The target is the addiction module toxin RelE from Candidatus Wildermuthbacteria, possibly just one domain of it. The site is a surface formed by helices, an N-terminal strand and adjoining loops.

Target sequence: MEFYFWKASDGKLPVKEFIRREIDKQNAGKFWQRLEFFRELSISSMWREQHLGHYDHELDYLRIILKGVYCRIFCIVEGQKCILFHAFIKKGNKIPAKEAKIAKERVRIYKSR

Starting nanobody: QVQLQESGGGLVQAGGSLRLSCTASGRTDRIKAMGWFRQAPGKDREFVAAIRLSTDTTDNAGSVKGRFTISRDNAKNTVYLQMNSLKPEDTAVYYCAADDFPFGRDPDQYDYWGQGTQVTVSS

The two are predicted to dock like this:
């Protein structure tokens, strides 16, 4: 599976900025290792192993488990491509609606290109 | 900041060889991938080859597979592109790129860029 970081109109890559700003250096390395591991998997394996989850009809998400930190990355799966739109640290049982709203806005921009 | 300096471009006859070099300087401790892109006149910048610095895994575009080889010198923060069996269609500006994540073939994924070096392949 190939991963693509969605790029905003200002040139920034929000998911990369999340890792730089919100994740400590040790966990940034583990985040990286998780994406490399996922890259070796088929799409069917990503679903079967629960590395991908379904949020609603517009969004999927990646589950990234780090030391003491649980991350989710909202994405869209298009063939063998996974486009990464928005990442956050999950602190409760449910994905906050505000995080999904950010990701959906970015998906709408992506689809209008 | 990371600075990238390319060298080794020039004029070569079809069937010939060139080796491009790219040396990274500055804050290189976070760089996880380095690679080469090229841009011919009137064309979009296209992926040529990349290397993941953590594993030395390489990736080559289909158009250069078997002819170009990316490698690196760990001691010098330098990557090389060995270009063999050059064709006139390989004529382009070759750009070195680097990133703090070891992904992809998309030039938009790379944060750091060199100024480019011209490769011209004559018939």
């Amino acid at each position: 599976m190939e991963f693509y970081f969605w790029k905003a109109s200002d040139g920034k890559l929000p998911v990369k900025e999340f890792i730089r700003r919100e994740i400590d250096k040790q966990n940034a390395g583990k985040f990286w290792q998780r994406l490399e591991f996922f890259r070796e998997l088929s799409i069917s394996s990503m679903w079967r192993e629960q590395h991908l989850g379904h949020y609603d009809h517009e969004l999927d998400y990646l589950r990234i488990i780090l030391k003491g930190v649980y991350c989710r990355i909202f994405c869209i799966v298009e063939g063998q491509k996974c486009i990464l739109f928005h990442a956050f640290i999950k602190k409760g049982n449910k994905i906050p609606a505000k995080e999904a709203k950010i990701a959906k806005e970015r998906v709408r921009i992506y689809k209008s290109r | 900041q990371v600075q990238l300096q390319e060298s080794g471009g020039g004029l070569v006859q079809a069937g010939g060889s060139l080796r491009l070099s790219c040396t990274a300087s500055g804050r290189t401790d976070r760089i996880k991938a380095m690679g080469w892109f090229r841009q011919a006149p009137g064309k979009d910048r296209e992926f040529v080859a990349a290397i993941r610095l953590s594993t030395d895994t390489t990736d080559n575009a289909g158009s250069v597979k078997g002819r170009f080889t990316i490698s690196r010198d760990n001691a010098k923060n330098t990557v090389y592109l060995q270009m063999n069996s050059l064709k006139p269609e390989d004529t382009a500006v070759y750009y070195c790129a680097a990133d703090d994540f070891p992904f992809g073939r998309d030039p938009d994924q790379y944060d750091y860029w060199g100024q480019g070096t011209q490769v011209t392949v004559s018939s």

Every structure here is computed, and every statement about binding comes from a prediction, not a measurement. Nanobody residues are numbered sequentially along the chain, and all substitutions are in the nanobody. The starting design, the first running best, has no reliable pose on the target.

## Round 1

Problem: What follows from changing arginine 52 to alanine in CDR2 and phenylalanine 101 to glutamine in CDR3? Neither has established contacts.

Solution: Predicted binding is reduced. There is still no reliable pose to explain why.

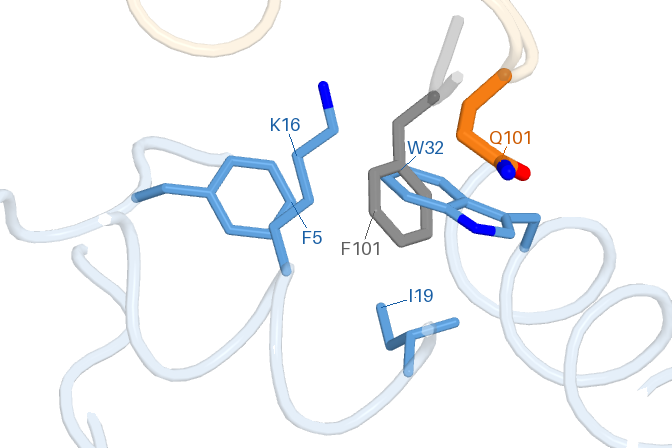
Phenylalanine 101 to glutamine near target Phe5 and Trp32, with the old side chain gray, the new one orange and target residues blue. The close-ups each come from a single predicted structure, whose polar contacts are dashed; only those that persist from model to model count as bonds in the text.

## Round 2

Problem: Also without known contacts, CDR3 phenylalanine 103 goes to arginine and aspartate 111 to serine. What happens?

Solution: Predicted binding is essentially unchanged, and the pose stays uncertain.

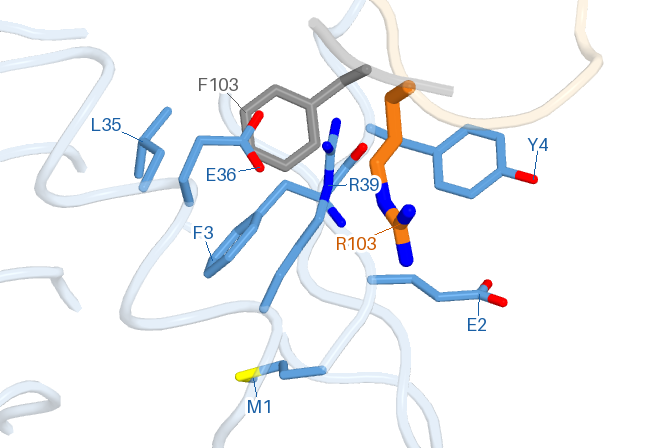
Phenylalanine 103 to arginine, with target Phe3, Tyr4 and Arg39.

## Round 3

Problem: What about aspartate 108 to glycine, at another CDR3 position with no known partner?

Solution: Removing this charge leaves predicted binding about the same, with no dependable pose.

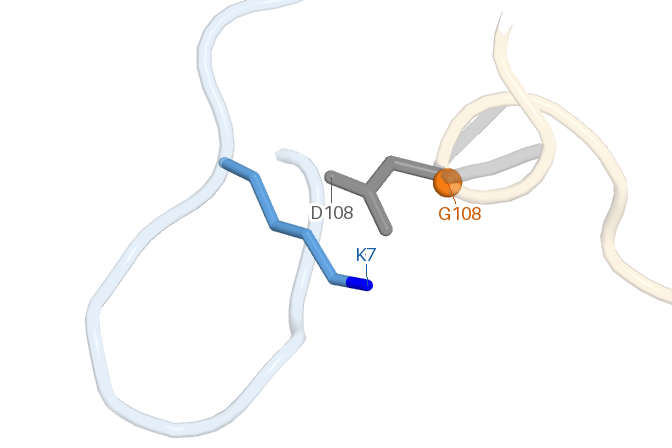
Aspartate 108 to glycine, with target Lys7.

## Round 4

Problem: CDR3 proline 102 has no established contacts. How does proline 102 to phenylalanine fare?

Solution: Predicted binding is greatly improved, giving a new running best. A pose emerges with Phe102 against target Tyr4, and its neighbour Phe101 among hydrophobic target residues. The added ring may help settle the loop on the target's strand.

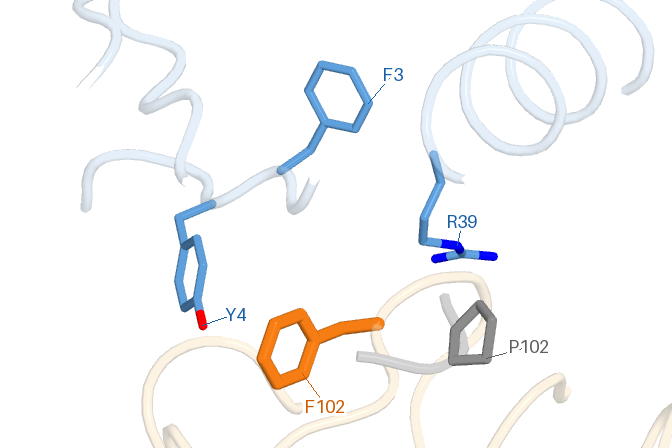
Proline 102 to phenylalanine, with target Phe3, Tyr4 and Arg39 and the old binder laid onto the new pose.

## Round 5

Problem: Phe101 packs against target Phe3, Phe5, Trp32, Leu35, Glu36 and Arg39, and its backbone hydrogen-bonds to Arg39. What does phenylalanine 101 to glutamine do?

Solution: Predicted binding is sharply reduced and the pose becomes unreliable. A polar amide is probably a poor replacement for a ring in this largely hydrophobic pocket.

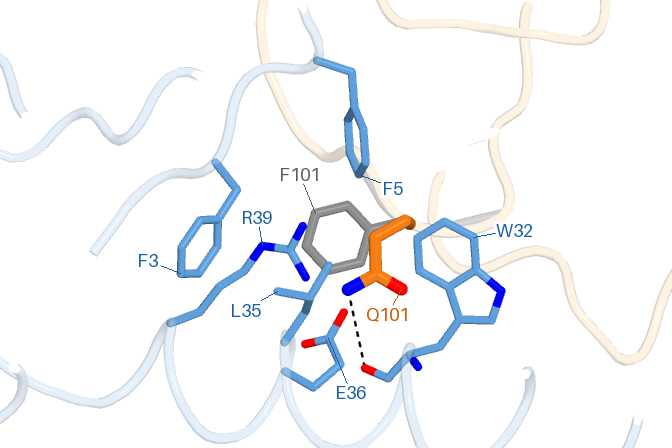
Phenylalanine 101 to glutamine, with target Phe3, Phe5 and Trp32.

## Round 6

Problem: Phe101 occupies that pocket and Phe102 touches target Tyr4. What comes of phenylalanine 101 to glutamate with phenylalanine 102 to valine?

Solution: Again predicted binding is greatly reduced, and no trustworthy pose remains. Burying a carboxylate is likely costly, though valine may share the blame.

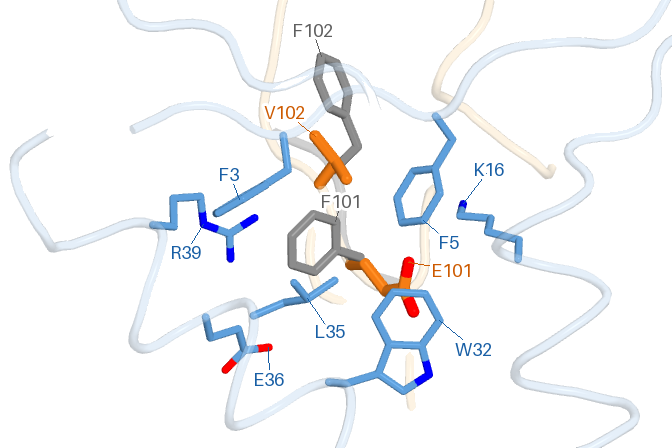
Phenylalanine 101 to glutamate and phenylalanine 102 to valine, laid onto the earlier pose, with target Phe3, Phe5 and Trp32.

## Round 7

Problem: CDR1 Lys32 grazes target Glu36, while Phe102 rests on Tyr4. What about lysine 32 to asparagine with phenylalanine 102 to serine?

Solution: The pair reduces predicted binding. Asn32 hydrogen-bonds to target Glu36 and Ser102 to Lys16; binder Arg52 gains a salt bridge with Glu36, and binder Asp100 meets Trp32. These gains may not repay the lost aromatic packing.

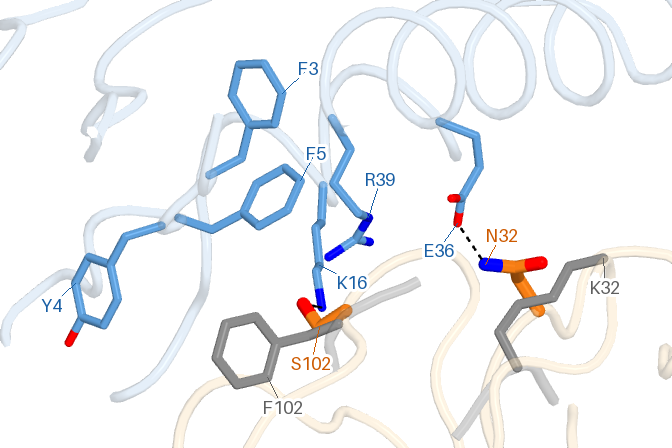
Lysine 32 to asparagine and phenylalanine 102 to serine, with target Tyr4, Lys16 and Glu36.

## Round 8

Problem: Phenylalanine 101 to tyrosine adds a hydroxyl to the ring in the pocket. What is the effect?

Solution: Predicted binding is reduced. Tyr101 touches the same six target residues but lacks the backbone hydrogen bond to Arg39. The hydroxyl may nudge the ring out of its preferred seat.

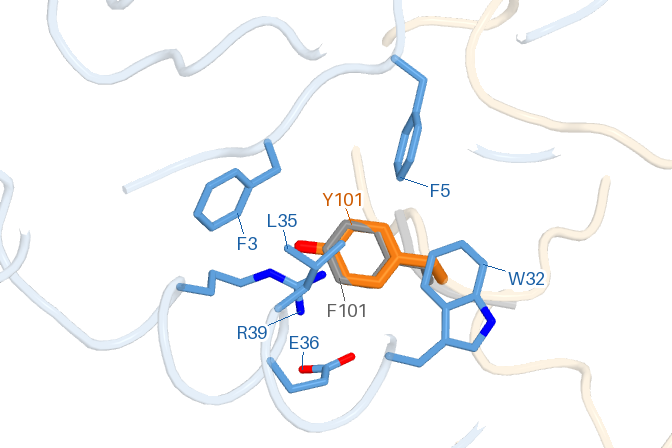
Phenylalanine 101 to tyrosine, with target Phe3, Leu35 and Arg39.

## Round 9

Problem: How does phenylalanine 102 to leucine affect the residue lying against target Tyr4?

Solution: Predicted binding is much reduced. The pose shifts, taking Leu102 to target Phe5, Glu36 and Arg39, while binder Phe101 loses Phe3, Glu36 and its hydrogen bond to Arg39. Leucine seems to compete for its neighbour's pocket.

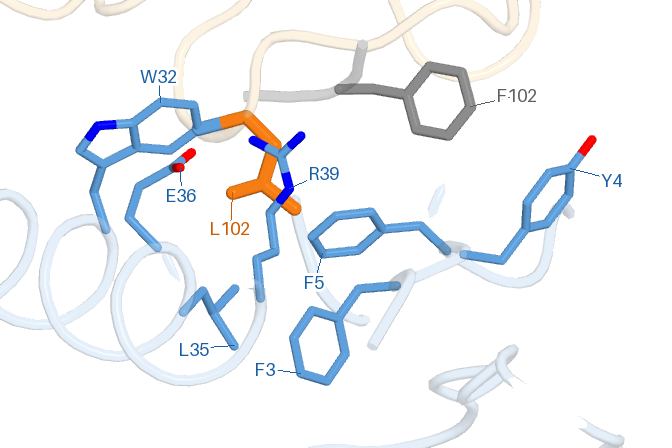
Phenylalanine 102 to leucine, with target Tyr4, Phe5 and Arg39.

## Round 10

Problem: What does phenylalanine 101 to valine do in the pocket lined by target Phe3, Phe5, Trp32 and Leu35?

Solution: A large reduction in predicted binding follows. Val101 keeps the backbone hydrogen bond but packs only against target Phe5 and Trp32. It is hydrophobic, yet apparently too small.

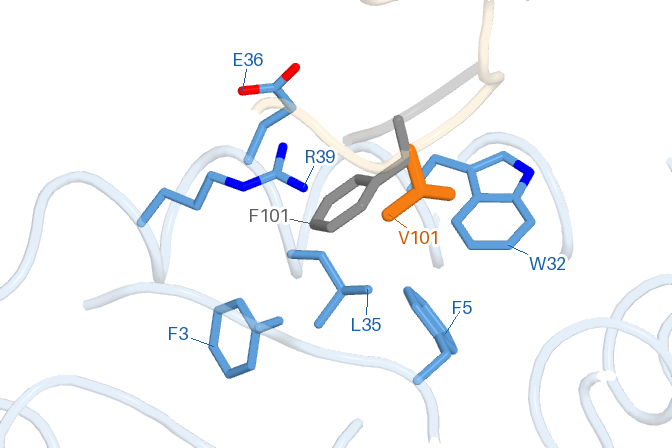
Phenylalanine 101 to valine, with target Phe3, Phe5 and Trp32.

## Round 11

Problem: CDR3 Asp100 has no lasting contact, and Phe102 touches target Tyr4. What about aspartate 100 to tyrosine with phenylalanine 102 to aspartate?

Solution: Predicted binding is strongly reduced, with no reliable pose. Losing the ring at 102 or an acid near the target's basic residues could each be responsible.

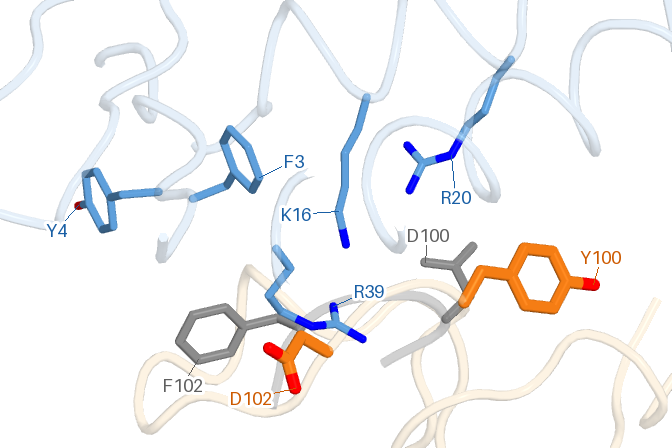
Aspartate 100 to tyrosine and phenylalanine 102 to aspartate, with target Tyr4, Lys16 and Arg20.

## Round 12

Problem: Asp100 lacks a steady partner, while Asp111 forms salt bridges with target Lys16 and Arg20. What follows from aspartate 100 to glutamate with aspartate 111 to serine?

Solution: Predicted binding is improved, and both substitutions enter the running best. Glu100 forms a salt bridge with target Arg20 and packs on Trp32, while Ser111 hydrogen-bonds to Lys16 and Arg20. Glutamate's longer reach may help, but neither substitution is tested alone.

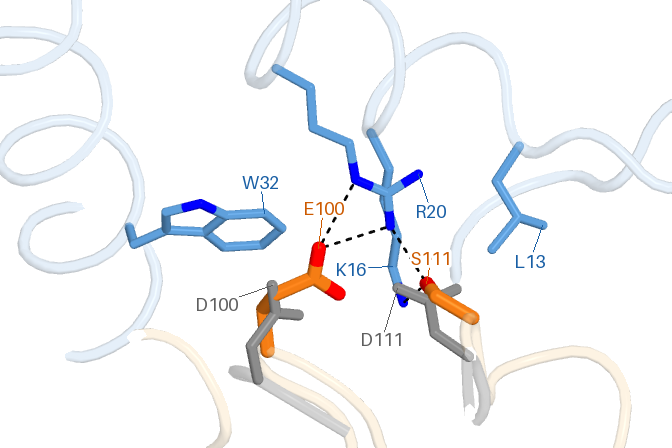
Aspartate 100 to glutamate and aspartate 111 to serine, with target Lys16, Arg20 and Trp32.

## Round 13

Problem: Phe102 packs on target Tyr4, which CDR3 Asp106 just brushes. What about phenylalanine 102 to proline with aspartate 106 to asparagine?

Solution: Together they reduce predicted binding. Pro102 meets target Glu36, Asn106 still brushes Tyr4, and binder Ser111 loses its hydrogen bond to Lys16. Weaker packing on Tyr4 may contribute.

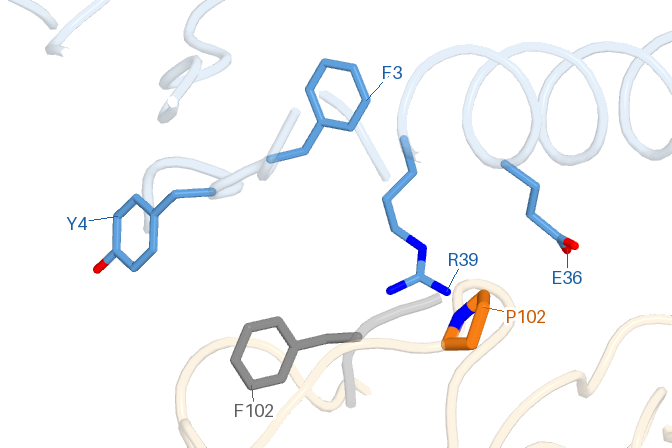
Phenylalanine 102 to proline, with target Tyr4 and Glu36.

## Round 14

Problem: Phe101 retains its pocket contacts, now beside Glu100. How does phenylalanine 101 to valine fare here?

Solution: Predicted binding is greatly reduced, and this time the pose is uncertain too. The neighbouring salt bridge apparently cannot make up for an underfilled pocket.

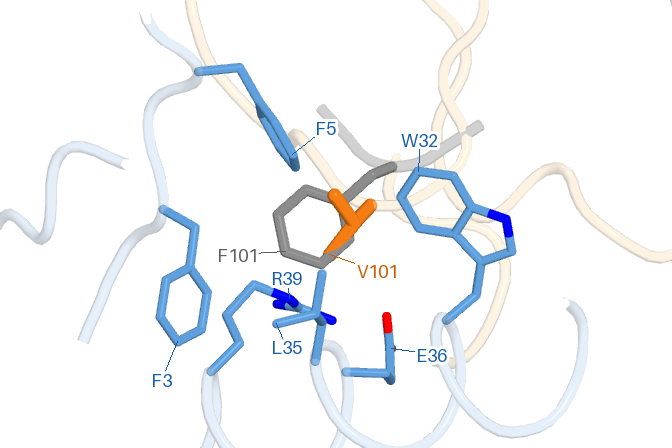
Phenylalanine 101 to valine, with target Phe5, Trp32 and Leu35.

## Round 15

Problem: Phe102 lies on target Tyr4, and CDR3 Tyr112 grazes Arg20. What comes of phenylalanine 102 to tyrosine with tyrosine 112 to leucine?

Solution: Predicted binding is reduced. Tyr102 only skims target Tyr4, Leu112 finds no steady partner, and binder Ser111 loses its bond to Lys16. Either substitution could be loosening the loop.

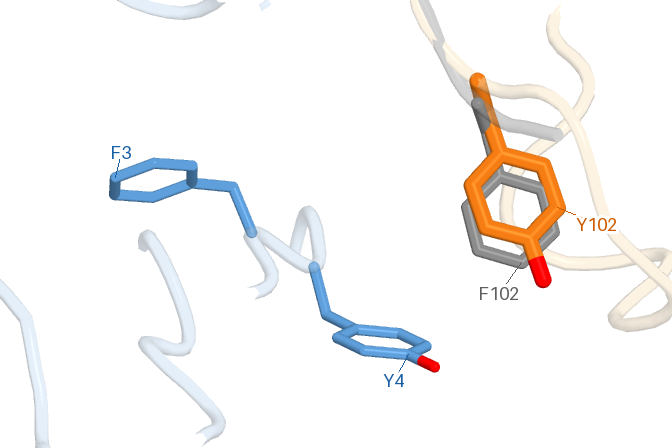
Phenylalanine 102 to tyrosine, with target Phe3 and Tyr4.

## Round 16

Problem: CDR1 Arg30 lightly touches target Lys25, and Phe102 packs on Tyr4. What about arginine 30 to asparagine with phenylalanine 102 to proline?

Solution: With predicted binding improved, this becomes the running best. Asn30 packs on target Trp32 and Pro102 on Lys16. Binder Arg52 and Asp99 gain salt bridges with target Glu40 and Arg20 respectively, though Ser111 loses its bond to Lys16. Since proline also appears in the reduced variant of round 13, relief of repulsion from Lys25 is a plausible cause, but it is not isolated.

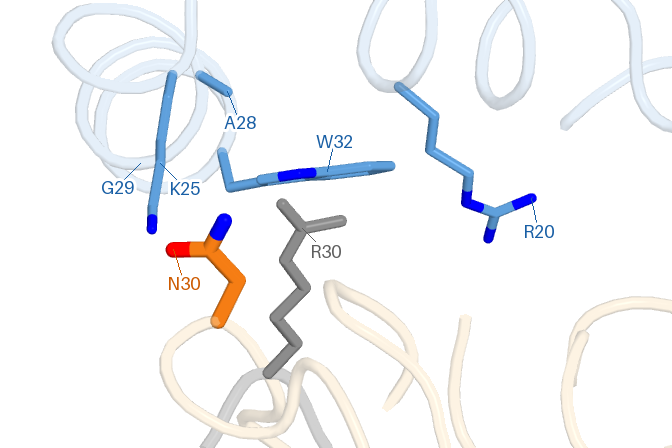
Arginine 30 to asparagine, with target Lys25, Ala28 and Trp32.

## Round 17

Problem: Binder Lys32 makes only a glancing contact with target Glu36. What does lysine 32 to valine do?

Solution: It reduces predicted binding. Val32 has no steady contact, and the binder loses Arg52's salt bridge with target Glu40 and Phe101's hydrogen bond to Arg39. Lysine's charge or length may help align the surfaces.

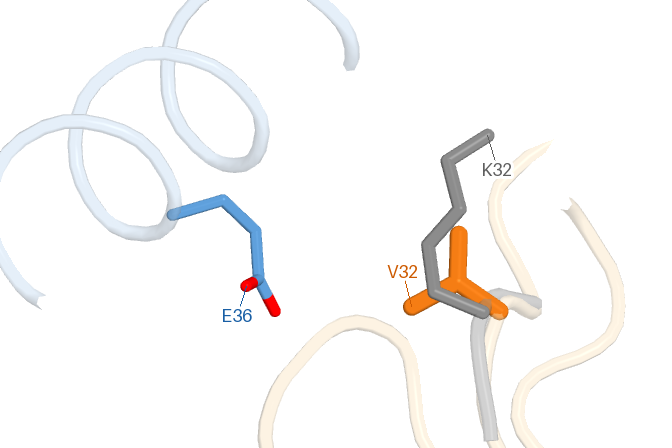
Lysine 32 to valine, with target Glu36.

## Round 18

Problem: CDR3 Tyr110 has no persistent target contact. What is the effect of tyrosine 110 to valine?

Solution: Predicted binding is improved, and valine joins the running best. Val110 makes no steady contact either; binder Pro102 gains target Glu36, while Phe101 loses its hydrogen bond to Arg39. The contacts do not explain the gain, which may reflect loop shape.

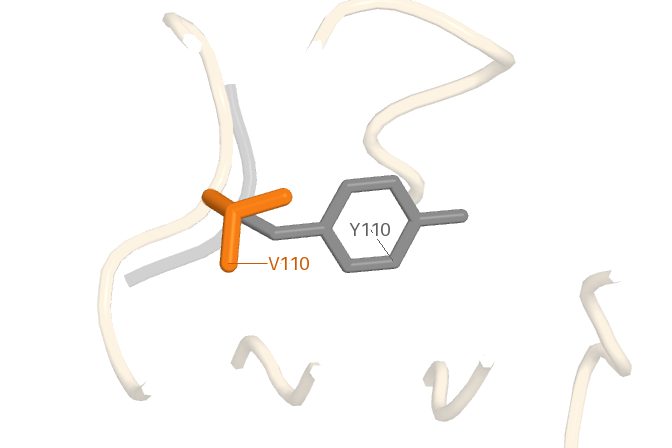
Tyrosine 110 to valine, with no target residue near enough to draw.

## Round 19

Problem: CDR2 Thr55 has no steady partner, while Glu100 touches target Arg20 and Trp32. What about threonine 55 to aspartate with glutamate 100 to aspartate?

Solution: Predicted binding is greatly reduced. Asp55 finds no partner and Asp100 keeps both contacts. Binder Asp29 gains a salt bridge with target Lys25, but Asn30 leaves Trp32. That lost packing may matter, though the contacts hardly explain so large a drop.

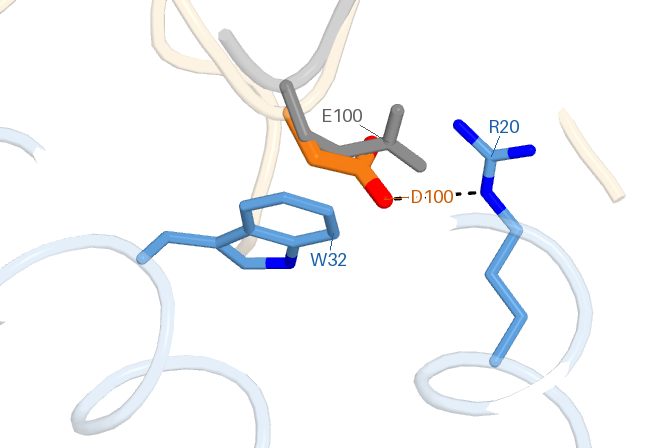
Glutamate 100 to aspartate, with target Arg20 and Trp32.

## What the target wants

The best design is that of round 18, with a confident modelled interface and predicted binding far above the start. It differs from the start at Asn30, Glu100, Val110 and Ser111, with position 102 back to proline.

Final sequence: QVQLQESGGGLVQAGGSLRLSCTASGRTDNIKAMGWFRQAPGKDREFVAAIRLSTDTTDNAGSVKGRFTISRDNAKNTVYLQMNSLKPEDTAVYYCAADEFPFGRDPDQVSYWGQGTQVTVSS

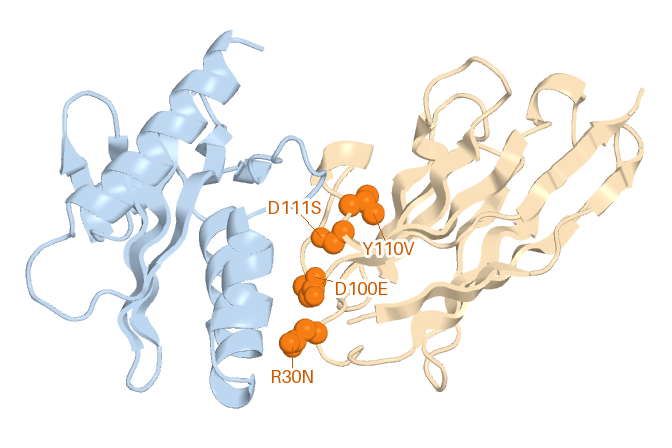
The final complex, with the target pale blue, the binder pale orange and side chains that differ from the start as orange spheres.

Above all, the predictions favor phenylalanine at binder position 101, in the pocket formed by target Phe3, Phe5, Trp32, Leu35, Glu36 and Arg39. Smaller or polar residues do much worse, and even tyrosine falls short.

Around this anchor, they favor acidic and hydrogen-bonding side chains facing the target's basic residues. Binder Asp99, Glu100 and Asp108 pair with target Lys16, Arg20 and Lys7 respectively, and binder Ser111 and Tyr112 hydrogen-bond to Arg20. Binder Gln109 packs along target Tyr4 and Phe5, and Asn30 and Glu100 cover Trp32. Several of these roles rest on the model's contacts alone.

The predictions also favor lysine at binder position 32 and valine over tyrosine at 110. Position 102 depends on context: phenylalanine first establishes a pose, but proline serves alongside Asn30. The things to avoid are leucine at 102, probably a positive charge near target Lys25, and any substitution that unseats Phe101.